Biochemist: The target is an HMA domain-containing protein from Bacillota: MADLVATSLKVYGMRDAAAAQRAYDALRQIDGVQQISMNVTLRRINVTHTPRRGITQELVAALRSLGFYAQQKG

The starting antibody Fv, numbered sequentially along each chain, is: VH: QVQLVQSGSELKKPGASVRISCKASGYTFTNYNINWVRQAPGQGLEWMGWIEVVFGEPTYAQAFTGRFVFSLDTSVNTAYLQINSLEAGDTAVYYCARNKGGNYHALAYWGQGTLVTVSS VL: QSALTQPPSASGSPGQSVTISCTGTSSDLGFPNYISWYQQHPGSAPKLIIYEATTRPSGVPDRFSGSKSGNTASLTVSGLQAEDEADYYCSSYTFNGSYVFGGGTKLTVL

Folding the sequences together gives this model.
């Protein structure tokens, strides 16, 4: 199995647990996502995923389609 | 086979430090988190926090933000819990645990536990 | 203090069914889908028996079942056997980067 890589996202607009749940559910359905950890207070989502081309763009797009502003840290 | 093997029991005096090891095997160590869970004698399970191995970043539960330190040595697939300035209330079994994977946070794999006894 | 409430004890006779509840507050838990259940025998590490509220890992007998409704998750142990005597914990992932365990339920087989 290929080694997994990490993407850290700064996410604005997740104001409560319900918003965080929607973000989590959307991201976990993306092919190649292995693990998601979130901290709403720090506006951070950490995703461990396969190195599939375009997956980072899919993560950001999924969050933006829910009405959040998301950008990759780093 | 996924295994988490912890270091042996410890008997310490108040004010000392202890470091518990959790050696992982049977999987790619950097792909999963290592969680730490405390259980005082006769008490329930208490999540202490986790370390995200791929990020190298610890997250501590609020009650454990002081004297407790999570660390890693990825060259030997080992996670560590260090407890500084031990108190009698730190007497407990300490478990390491790994999540199930596949976007699940359930703790599917557990170490055998390490008893730390703090006694004057 | 735990945000997940379990009864401190439960009991049943061999062959009966026992249900253990795990209740969050209406303001704290809107996602019972991420509830897990653990079984712990004395002297042993906890064992995962249900995850995502209803799913059994491979190797867990089907007499263990999970369900959810509103802010409550339930574990049902049917066909109760002596070996089912143990402590049972629910837990939930929280979106501030943590787990929460319930206080535990001691199941006694009479």
């Amino acid at each position: 199995m290929a080694d997994l890589v990490a993407t850290s996202l700064k996410v604005y607009g997740m104001r409560d647990a319900a918003a965080a749940q929607r973000a989590y559910d959307a991201l976990r359905q993306i092919d190649g996502v292995q693990q998601i950890s979130m901290n709403v207070t720090l506006r951070r989502i950490n995703v461990t995923h396969t190195p599939r081309r375009g997956i980072t763009q899919e993560l950001v797009a999924a969050l933006r389609s829910l009405g959040f502003y998301a950008q990759q840290k780093g | 086979q996924v295994q988490l093997v912890q270091s042996g029991s410890e008997l310490k005096k108040p004010g000392a430090s202890v470091r518990i090891s959790c050696k992982a095997s049977g999987y790619t160590f950097t792909n999963y988190n290592i969680n730490w869970v405390r259980q005082a004698p006769g008490q329930g399970l208490e999540w202490m926090g986790w370390i995200e191995v791929v990020f190298g970043e610890p997250t501590y539960a609020q009650a454990f933000t002081g004297r407790f330190v999570f660390s890693l040595d990825t060259s030997v697939n080992t996670a560590y819990l260090q407890i500084n300035s031990l108190e009698a209330g730190d007497t407990a079994v300490y478990y390491c645990a790994r999540n199930k994977g596949g976007n699940y946070h359930a703790l599917a794999y557990w170490g055998q536990g390490t008893l730390v006894t703090v006694s004057s | 203090q735990s945000a997940l409430t379990q009864p401190p004890s439960a009991s049943g006779s061999p062959g009966q069914s026992v249900t253990i509840s795990c209740t969050g507050t209406s303001s704290d838990l809107g996602f019972p889908n991420y509830i897990s259940w653990y079984q712990q025998h004395p002297g042993s590490a906890p064992k995962l028996i249900i995850y995502e509220a209803t799913t059994r890992p491979s190797g867990v007998p089907d007499r263990f079942s999970g369900s959810k409704s509103g802010n409550t998750a339930s574990l049902t142990v049917s066909g109760l056997q002596a070996e089912d005597e143990a402590d049972y914990y629910c837990s939930s992932y929280t979106f501030n980067g943590s787990y929460v365990f319930g206080g535990g339920t001691k199941l006694t087989v009479l």

Every structure here, and every rise or fall in binding, is computed rather than measured.

In what direction, if any, would HC N103G with LC F31D move binding?

Structural biologist: Sharply downward, by prediction, with no reliable pose. HC Asn103 hydrogen-bonds to the target backbone at Arg28, Val33 and Gln35, and LC Phe31 rests against target Gln21. Removing one side chain and charging the other could each contribute.

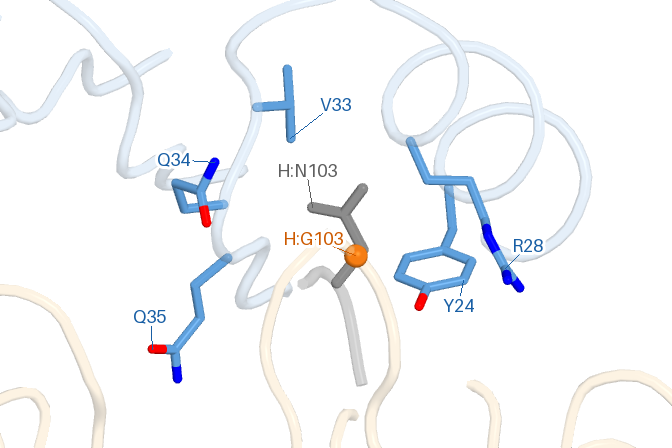
HC N103G near target Tyr24, Arg28 and Gln35, with the old side chain gray, the new orange and the target blue. In every panel, a dashed line is a polar contact in that particular model; the text follows the consensus of the predictions, so the two can differ.

Biochemist: Is HC F55I with HC E57R a gain, a loss or neutral?

Structural biologist: A large predicted loss, leaving the complex uncertain. HC Phe55 lies against target Ala6, Thr7 and Asn46, which isoleucine may cover poorly. Arginine at 57 also puts positive charge near target Arg44.

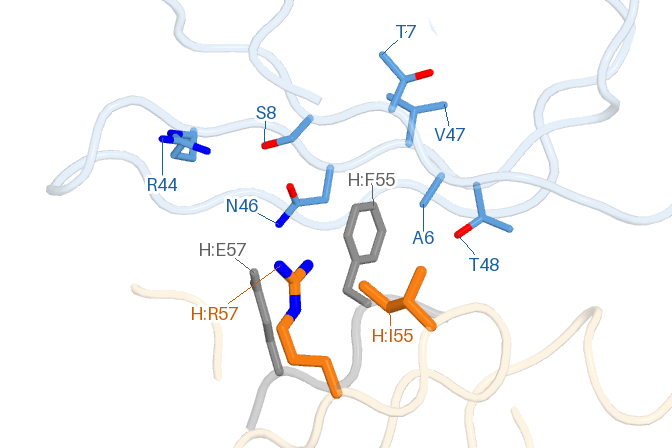
HC F55I and E57R near target Ala6, Arg44 and Asn46.

Biochemist: Summarise the consequence of HC F55Q, N99T and G101L with LC G97V.

Structural biologist: Much weaker predicted binding, without a trustworthy structure. The HC Phe55 ring goes, as does HC Asn99, which hydrogen-bonds to target Gln35, and two glycines gain bulk. I cannot separate these effects.

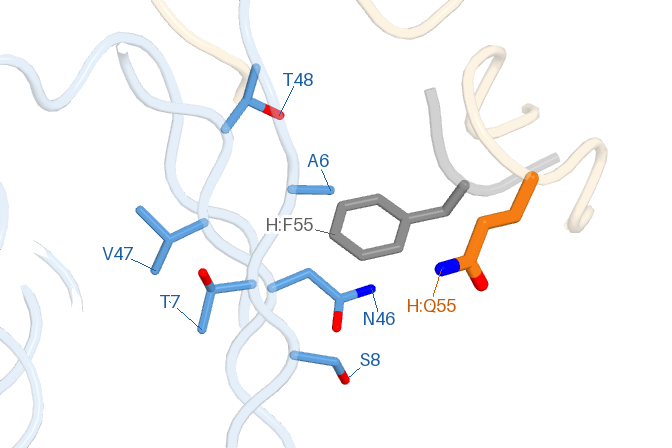
HC F55Q, overlaid on the reference pose, near target Ala6 and Asn46.

Biochemist: What happens with HC E57S and LC Y93F?

Structural biologist: Binding likely falls steeply, and no dependable pose emerges. HC Glu57 only grazes the target, whereas LC Tyr93 hydrogen-bonds to the target's Met38 backbone. Phenylalanine lacks the necessary hydroxyl, making it the likelier cause.

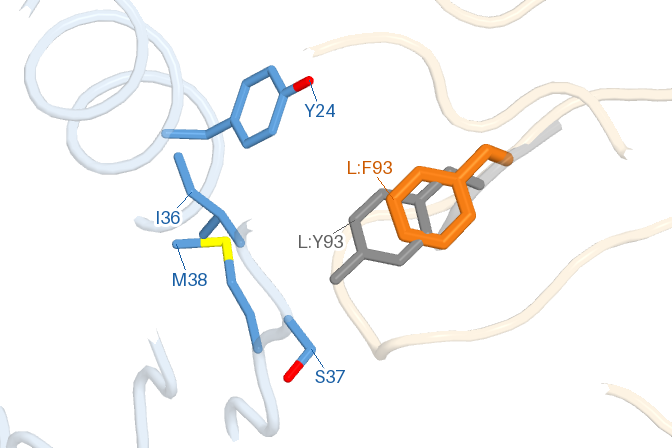
LC Y93F near target Ser37 and Met38.

Biochemist: Which way would HC E52Q and V54A with LC Y34L and G97N move binding?

Structural biologist: Upward in the prediction, so this becomes the reference. HC Gln52 keeps the hydrogen bonds to target Ser37 and Asn46, while HC Ala54 loosens contact with Ala6. LC Leu34 retains packing on target Tyr24 but gives up Gln21 and the Asp25 hydrogen bond. LC Asn97 keeps its backbone bond to target Met38 and adds packing on Asn39, while LC Asn96 gains bonds to Val40 and Thr41. Those additions may outweigh the losses.

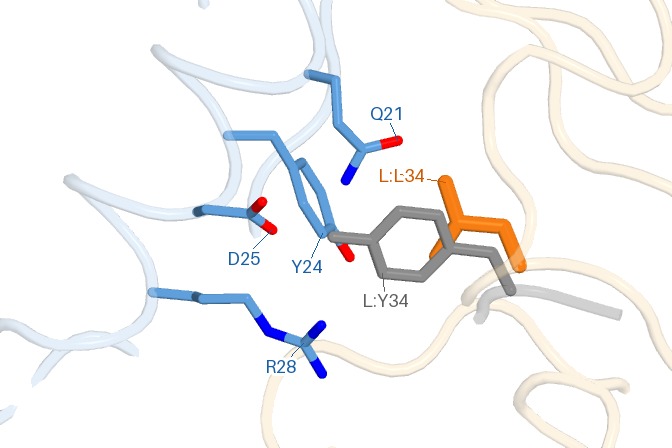
LC Y34L near target Gln21, Tyr24 and Asp25.

Biochemist: How would you label HC Y32I with LC Y93F?

Structural biologist: A large computed loss, with unresolved docking. HC Tyr32 merely brushes target Gln34, so suspicion again falls on the missing LC Tyr93 hydroxyl.

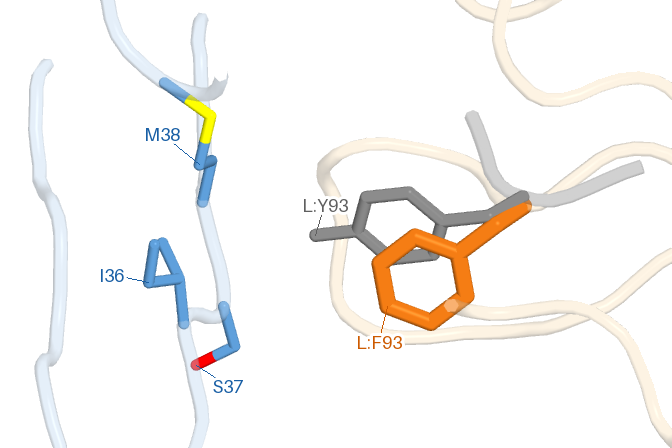
LC Y93F near target Ile36 and Met38.

Biochemist: What is the consequence of LC Y93F with LC F95L?

Structural biologist: Greatly reduced predicted binding, and no credible pose. Besides losing that hydroxyl, the mutant shrinks LC Phe95, which sits against target Ala20, Gln21, Tyr24 and Met38.

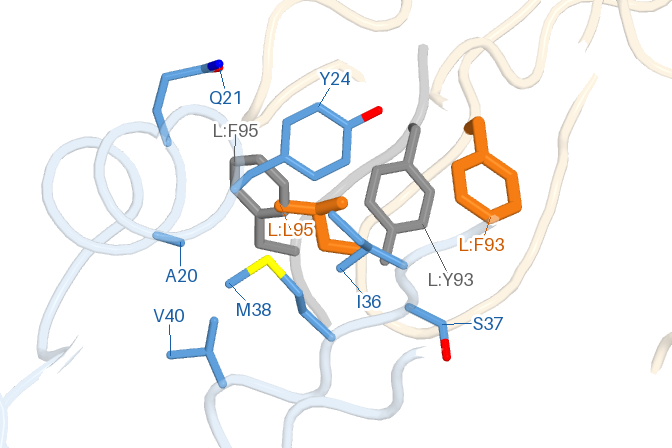
LC F95L and Y93F near target Ala20, Tyr24 and Met38.

Biochemist: What happens with HC I34M and N103G plus LC P32L and N97G?

Structural biologist: Binding likely drops far, with placement uncertain. The side chains of HC Asn103, against target Arg28, and LC Asn97, against target Asn39, disappear. HC Ile34 and LC Pro32 make little or no contact, though replacing proline could alter its loop.

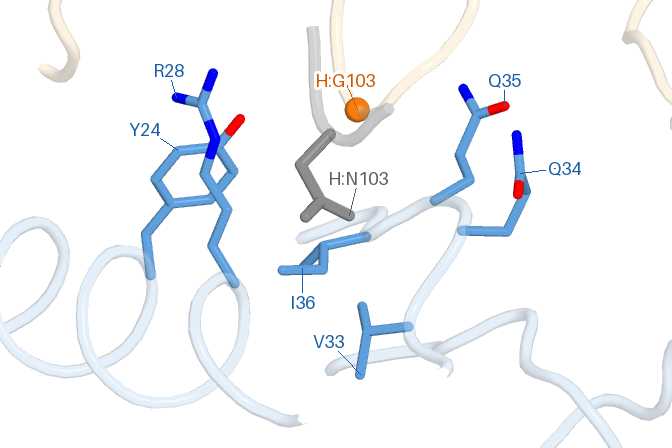
HC N103G near target Tyr24, Arg28 and Gln34.

Biochemist: Where would HC W50Y with LC N97K take binding?

Structural biologist: Far downward in the model, which finds no convincing pose. HC Trp50 only skims target Ser37, and lysine may fit beside target Asn39 less well than LC Asn97. The contacts don't settle it.

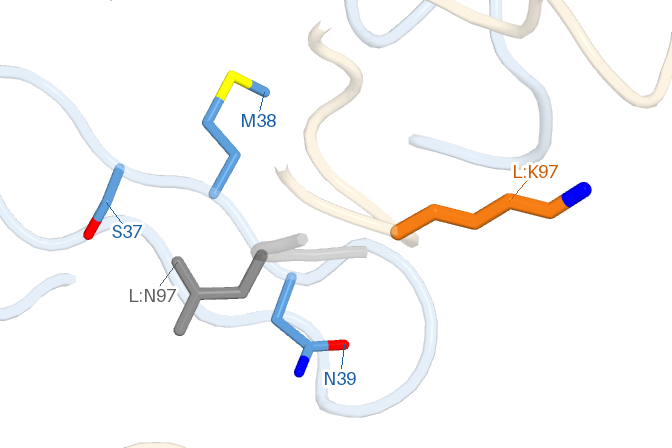
LC N97K, overlaid on the reference pose, near target Met38 and Asn39.

Biochemist: Gain, loss or neutral for HC N103G with HC H105N?

Structural biologist: A large predicted gain, and the new reference. HC Gly103 loses target Arg28 but keeps bonding to Tyr24 and Gln34 through its backbone. HC Asn105 hydrogen-bonds to target Tyr24, replacing histidine's packing and its bond to Ile36. HC Gln52 and Phe55 now reach target Thr48. Smaller residues may let the antibody settle differently; since N103G also appears in two losses, its partners seem to matter.

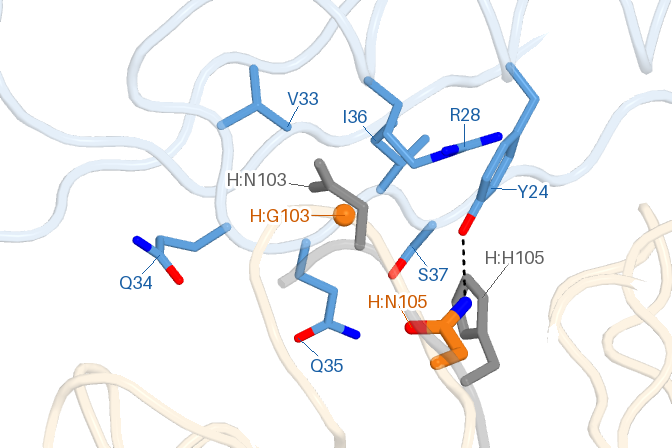
HC N103G and H105N near target Tyr24, Arg28 and Ile36.

Biochemist: Summarise the effect of HC N105K with LC L29T, L34K and Y93R.

Structural biologist: Heavily reduced predicted binding, with no reliable structure. HC Asn105, LC Leu34 and LC Tyr93 all meet target Tyr24, so three positive charges may crowd that ring. LC Leu29, which touches target Val40, also shrinks.

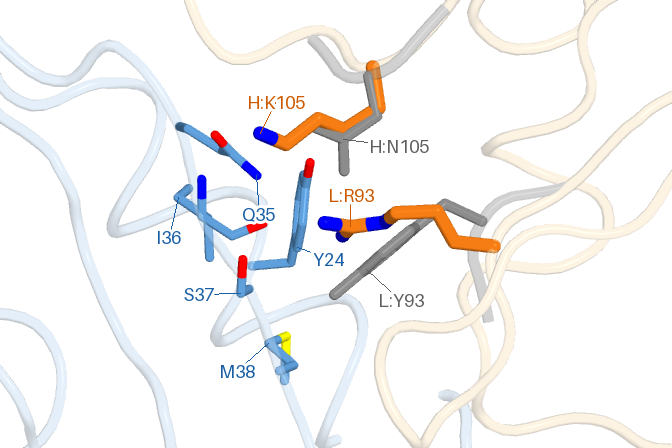
HC N105K and LC Y93R, overlaid on the reference pose, near target Tyr24 and Met38.

Biochemist: What happens with LC P32L and F95T?

Structural biologist: Binding likely falls a long way, and the pose is doubtful. Threonine cannot span the target surface that LC Phe95 covers, and losing LC Pro32 may reshape the loop beside target Gln21.

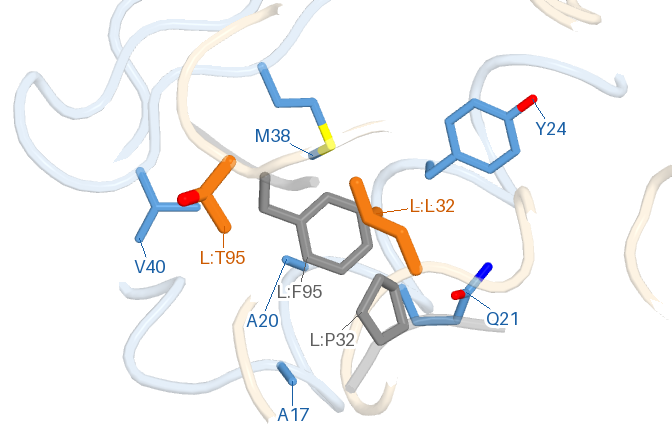
LC F95T and P32L near target Gln21, Tyr24 and Met38.

Biochemist: In what direction would LC T54S with LC F95T move binding?

Structural biologist: Downward, by prediction. LC position 54 has no lasting contact either way. LC Thr95 keeps the backbone bond to target Val40 and packs on Ala17 and Val40, but abandons Ala20, Gln21, Tyr24 and Met38. LC Phe31 takes over most of that patch, apparently without fully compensating.

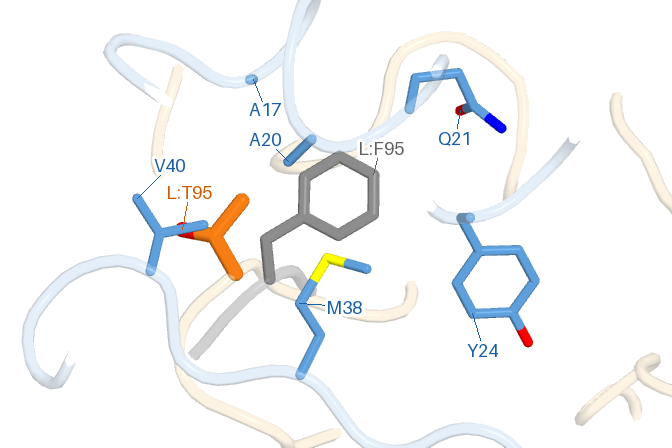
LC F95T near target Ala17, Met38 and Val40.

Biochemist: How do you label HC Y32F and G103N with LC L29T and F95R?

Structural biologist: A large predicted loss, with no dependable pose. Arginine at LC 95 brings charge to a largely nonpolar patch, and restoring HC Asn103 might disturb the rearranged loop. Neither is tested alone.

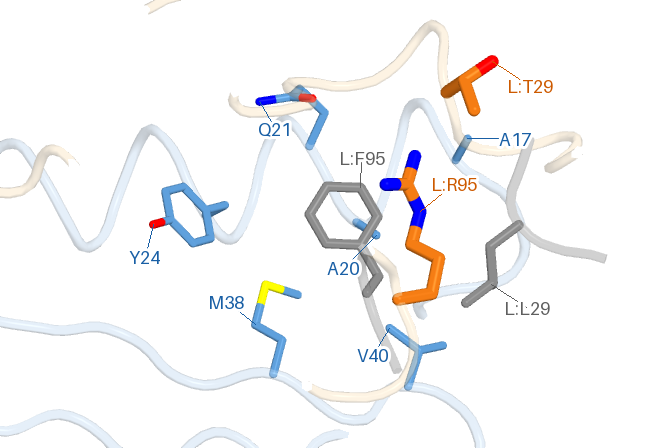
LC F95R and L29T, overlaid on the reference pose, near target Ala20, Met38 and Val40.

Biochemist: What is the consequence of HC G102K with LC F95T?

Structural biologist: Enhanced predicted binding, making this the reference. HC Gly102 offers only backbone bonds to target Gln34; lysine lies along Arg28 and Gln34, hydrogen-bonds to the Arg28 backbone, and reaches Tyr24 through its own backbone. HC Tyr104 gains a bond to target Tyr24 as HC Asn105 loses one. LC Thr95 again settles on target Ala17 and Val40. Since F95T loses ground alongside T54S, the lysine probably drives this gain.

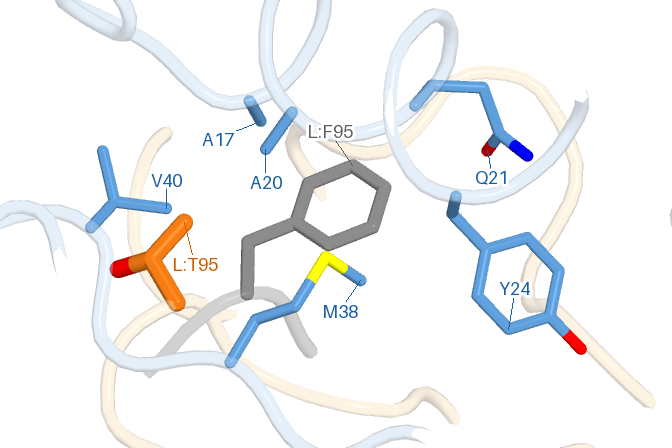
LC F95T near target Ala17, Ala20 and Val40.

Biochemist: What happens with HC I34M and LC P32L?

Structural biologist: Binding likely drops sharply. HC position 34 stays off the target. LC Pro32 rests on target Ala18 and Gln21, whereas leucine meets Ala20, Gln21 and Tyr24. HC Tyr104 loses its bonds to target Tyr24 and Arg28, and LC Phe31 leaves Ala17. Despite some new contacts, leucine may be displacing its neighbours.

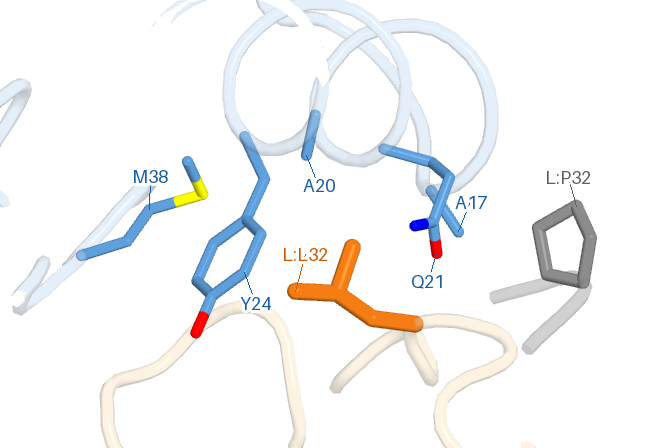
LC P32L near target Gln21 and Tyr24, with the old binder overlaid on the new pose.

Biochemist: Which way would LC L34Y, E52W, Y93W and T95K move binding?

Structural biologist: Steeply downward in the prediction, without a credible pose. LC Glu52 can no longer form its salt bridge with target Arg28, LC Tyr93 loses its hydroxyl, and larger side chains may crowd target Tyr24 and Val40.

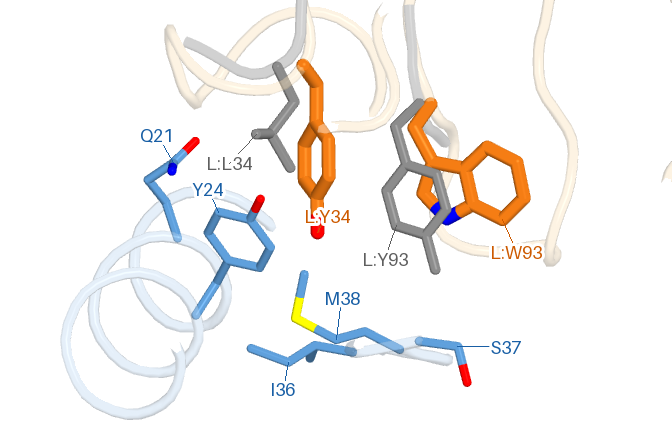
LC L34Y and Y93W, overlaid on the reference pose, near target Gln21, Tyr24 and Met38.

Biochemist: Which design comes out best overall?

Structural biologist: The one carrying HC E52Q, V54A, G102K, N103G and H105N with LC Y34L, F95T and G97N. It is predicted to bind far better than the start, with a confidently modelled interface: VH: QVQLVQSGSELKKPGASVRISCKASGYTFTNYNINWVRQAPGQGLEWMGWIQVAFGEPTYAQAFTGRFVFSLDTSVNTAYLQINSLEAGDTAVYYCARNKGKGYNALAYWGQGTLVTVSS VL: QSALTQPPSASGSPGQSVTISCTGTSSDLGFPNLISWYQQHPGSAPKLIIYEATTRPSGVPDRFSGSKSGNTASLTVSGLQAEDEADYYCSSYTTNNSYVFGGGTKLTVL

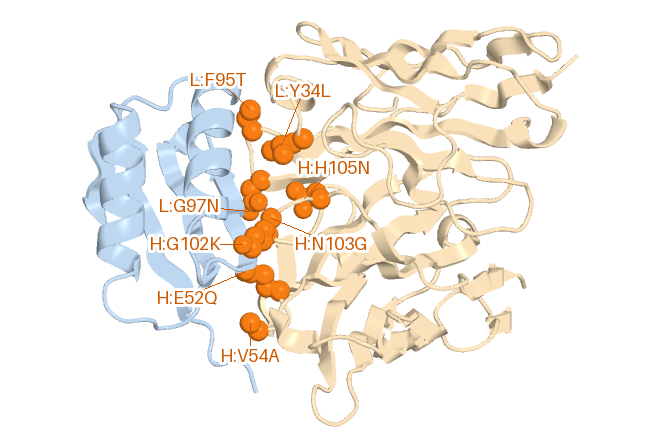
The final complex, target pale blue and binder pale orange, with mutated side chains as orange spheres.

Biochemist: What does this target want from a binder?

Structural biologist: Around the target helix bearing Tyr24 and Arg28, the predictions favor lysine at HC 102, tyrosine at HC 104, small residues at HC 103 and 105, and an acid at LC 52. Near target Gln21, they favor nonpolar packing from LC Phe31, Pro32 and Leu34.

Along target Met38 to Val40, they favor the LC Tyr93 hydroxyl and backbone hydrogen bonds from LC 95 and 97; threonine at 95 comes out ahead only alongside HC Lys102. HC Phe55 supplies a ring over target Leu4 to Ala6 and Thr48, while HC Asn33 and Gln52 supply amides for target Gln35 and Thr48.

They disfavor replacing LC Tyr93, LC Pro32 or HC Phe55, and placing positive charge at LC 93, 95 or 97. Every mutant combines mutations, so these preferences remain inferences.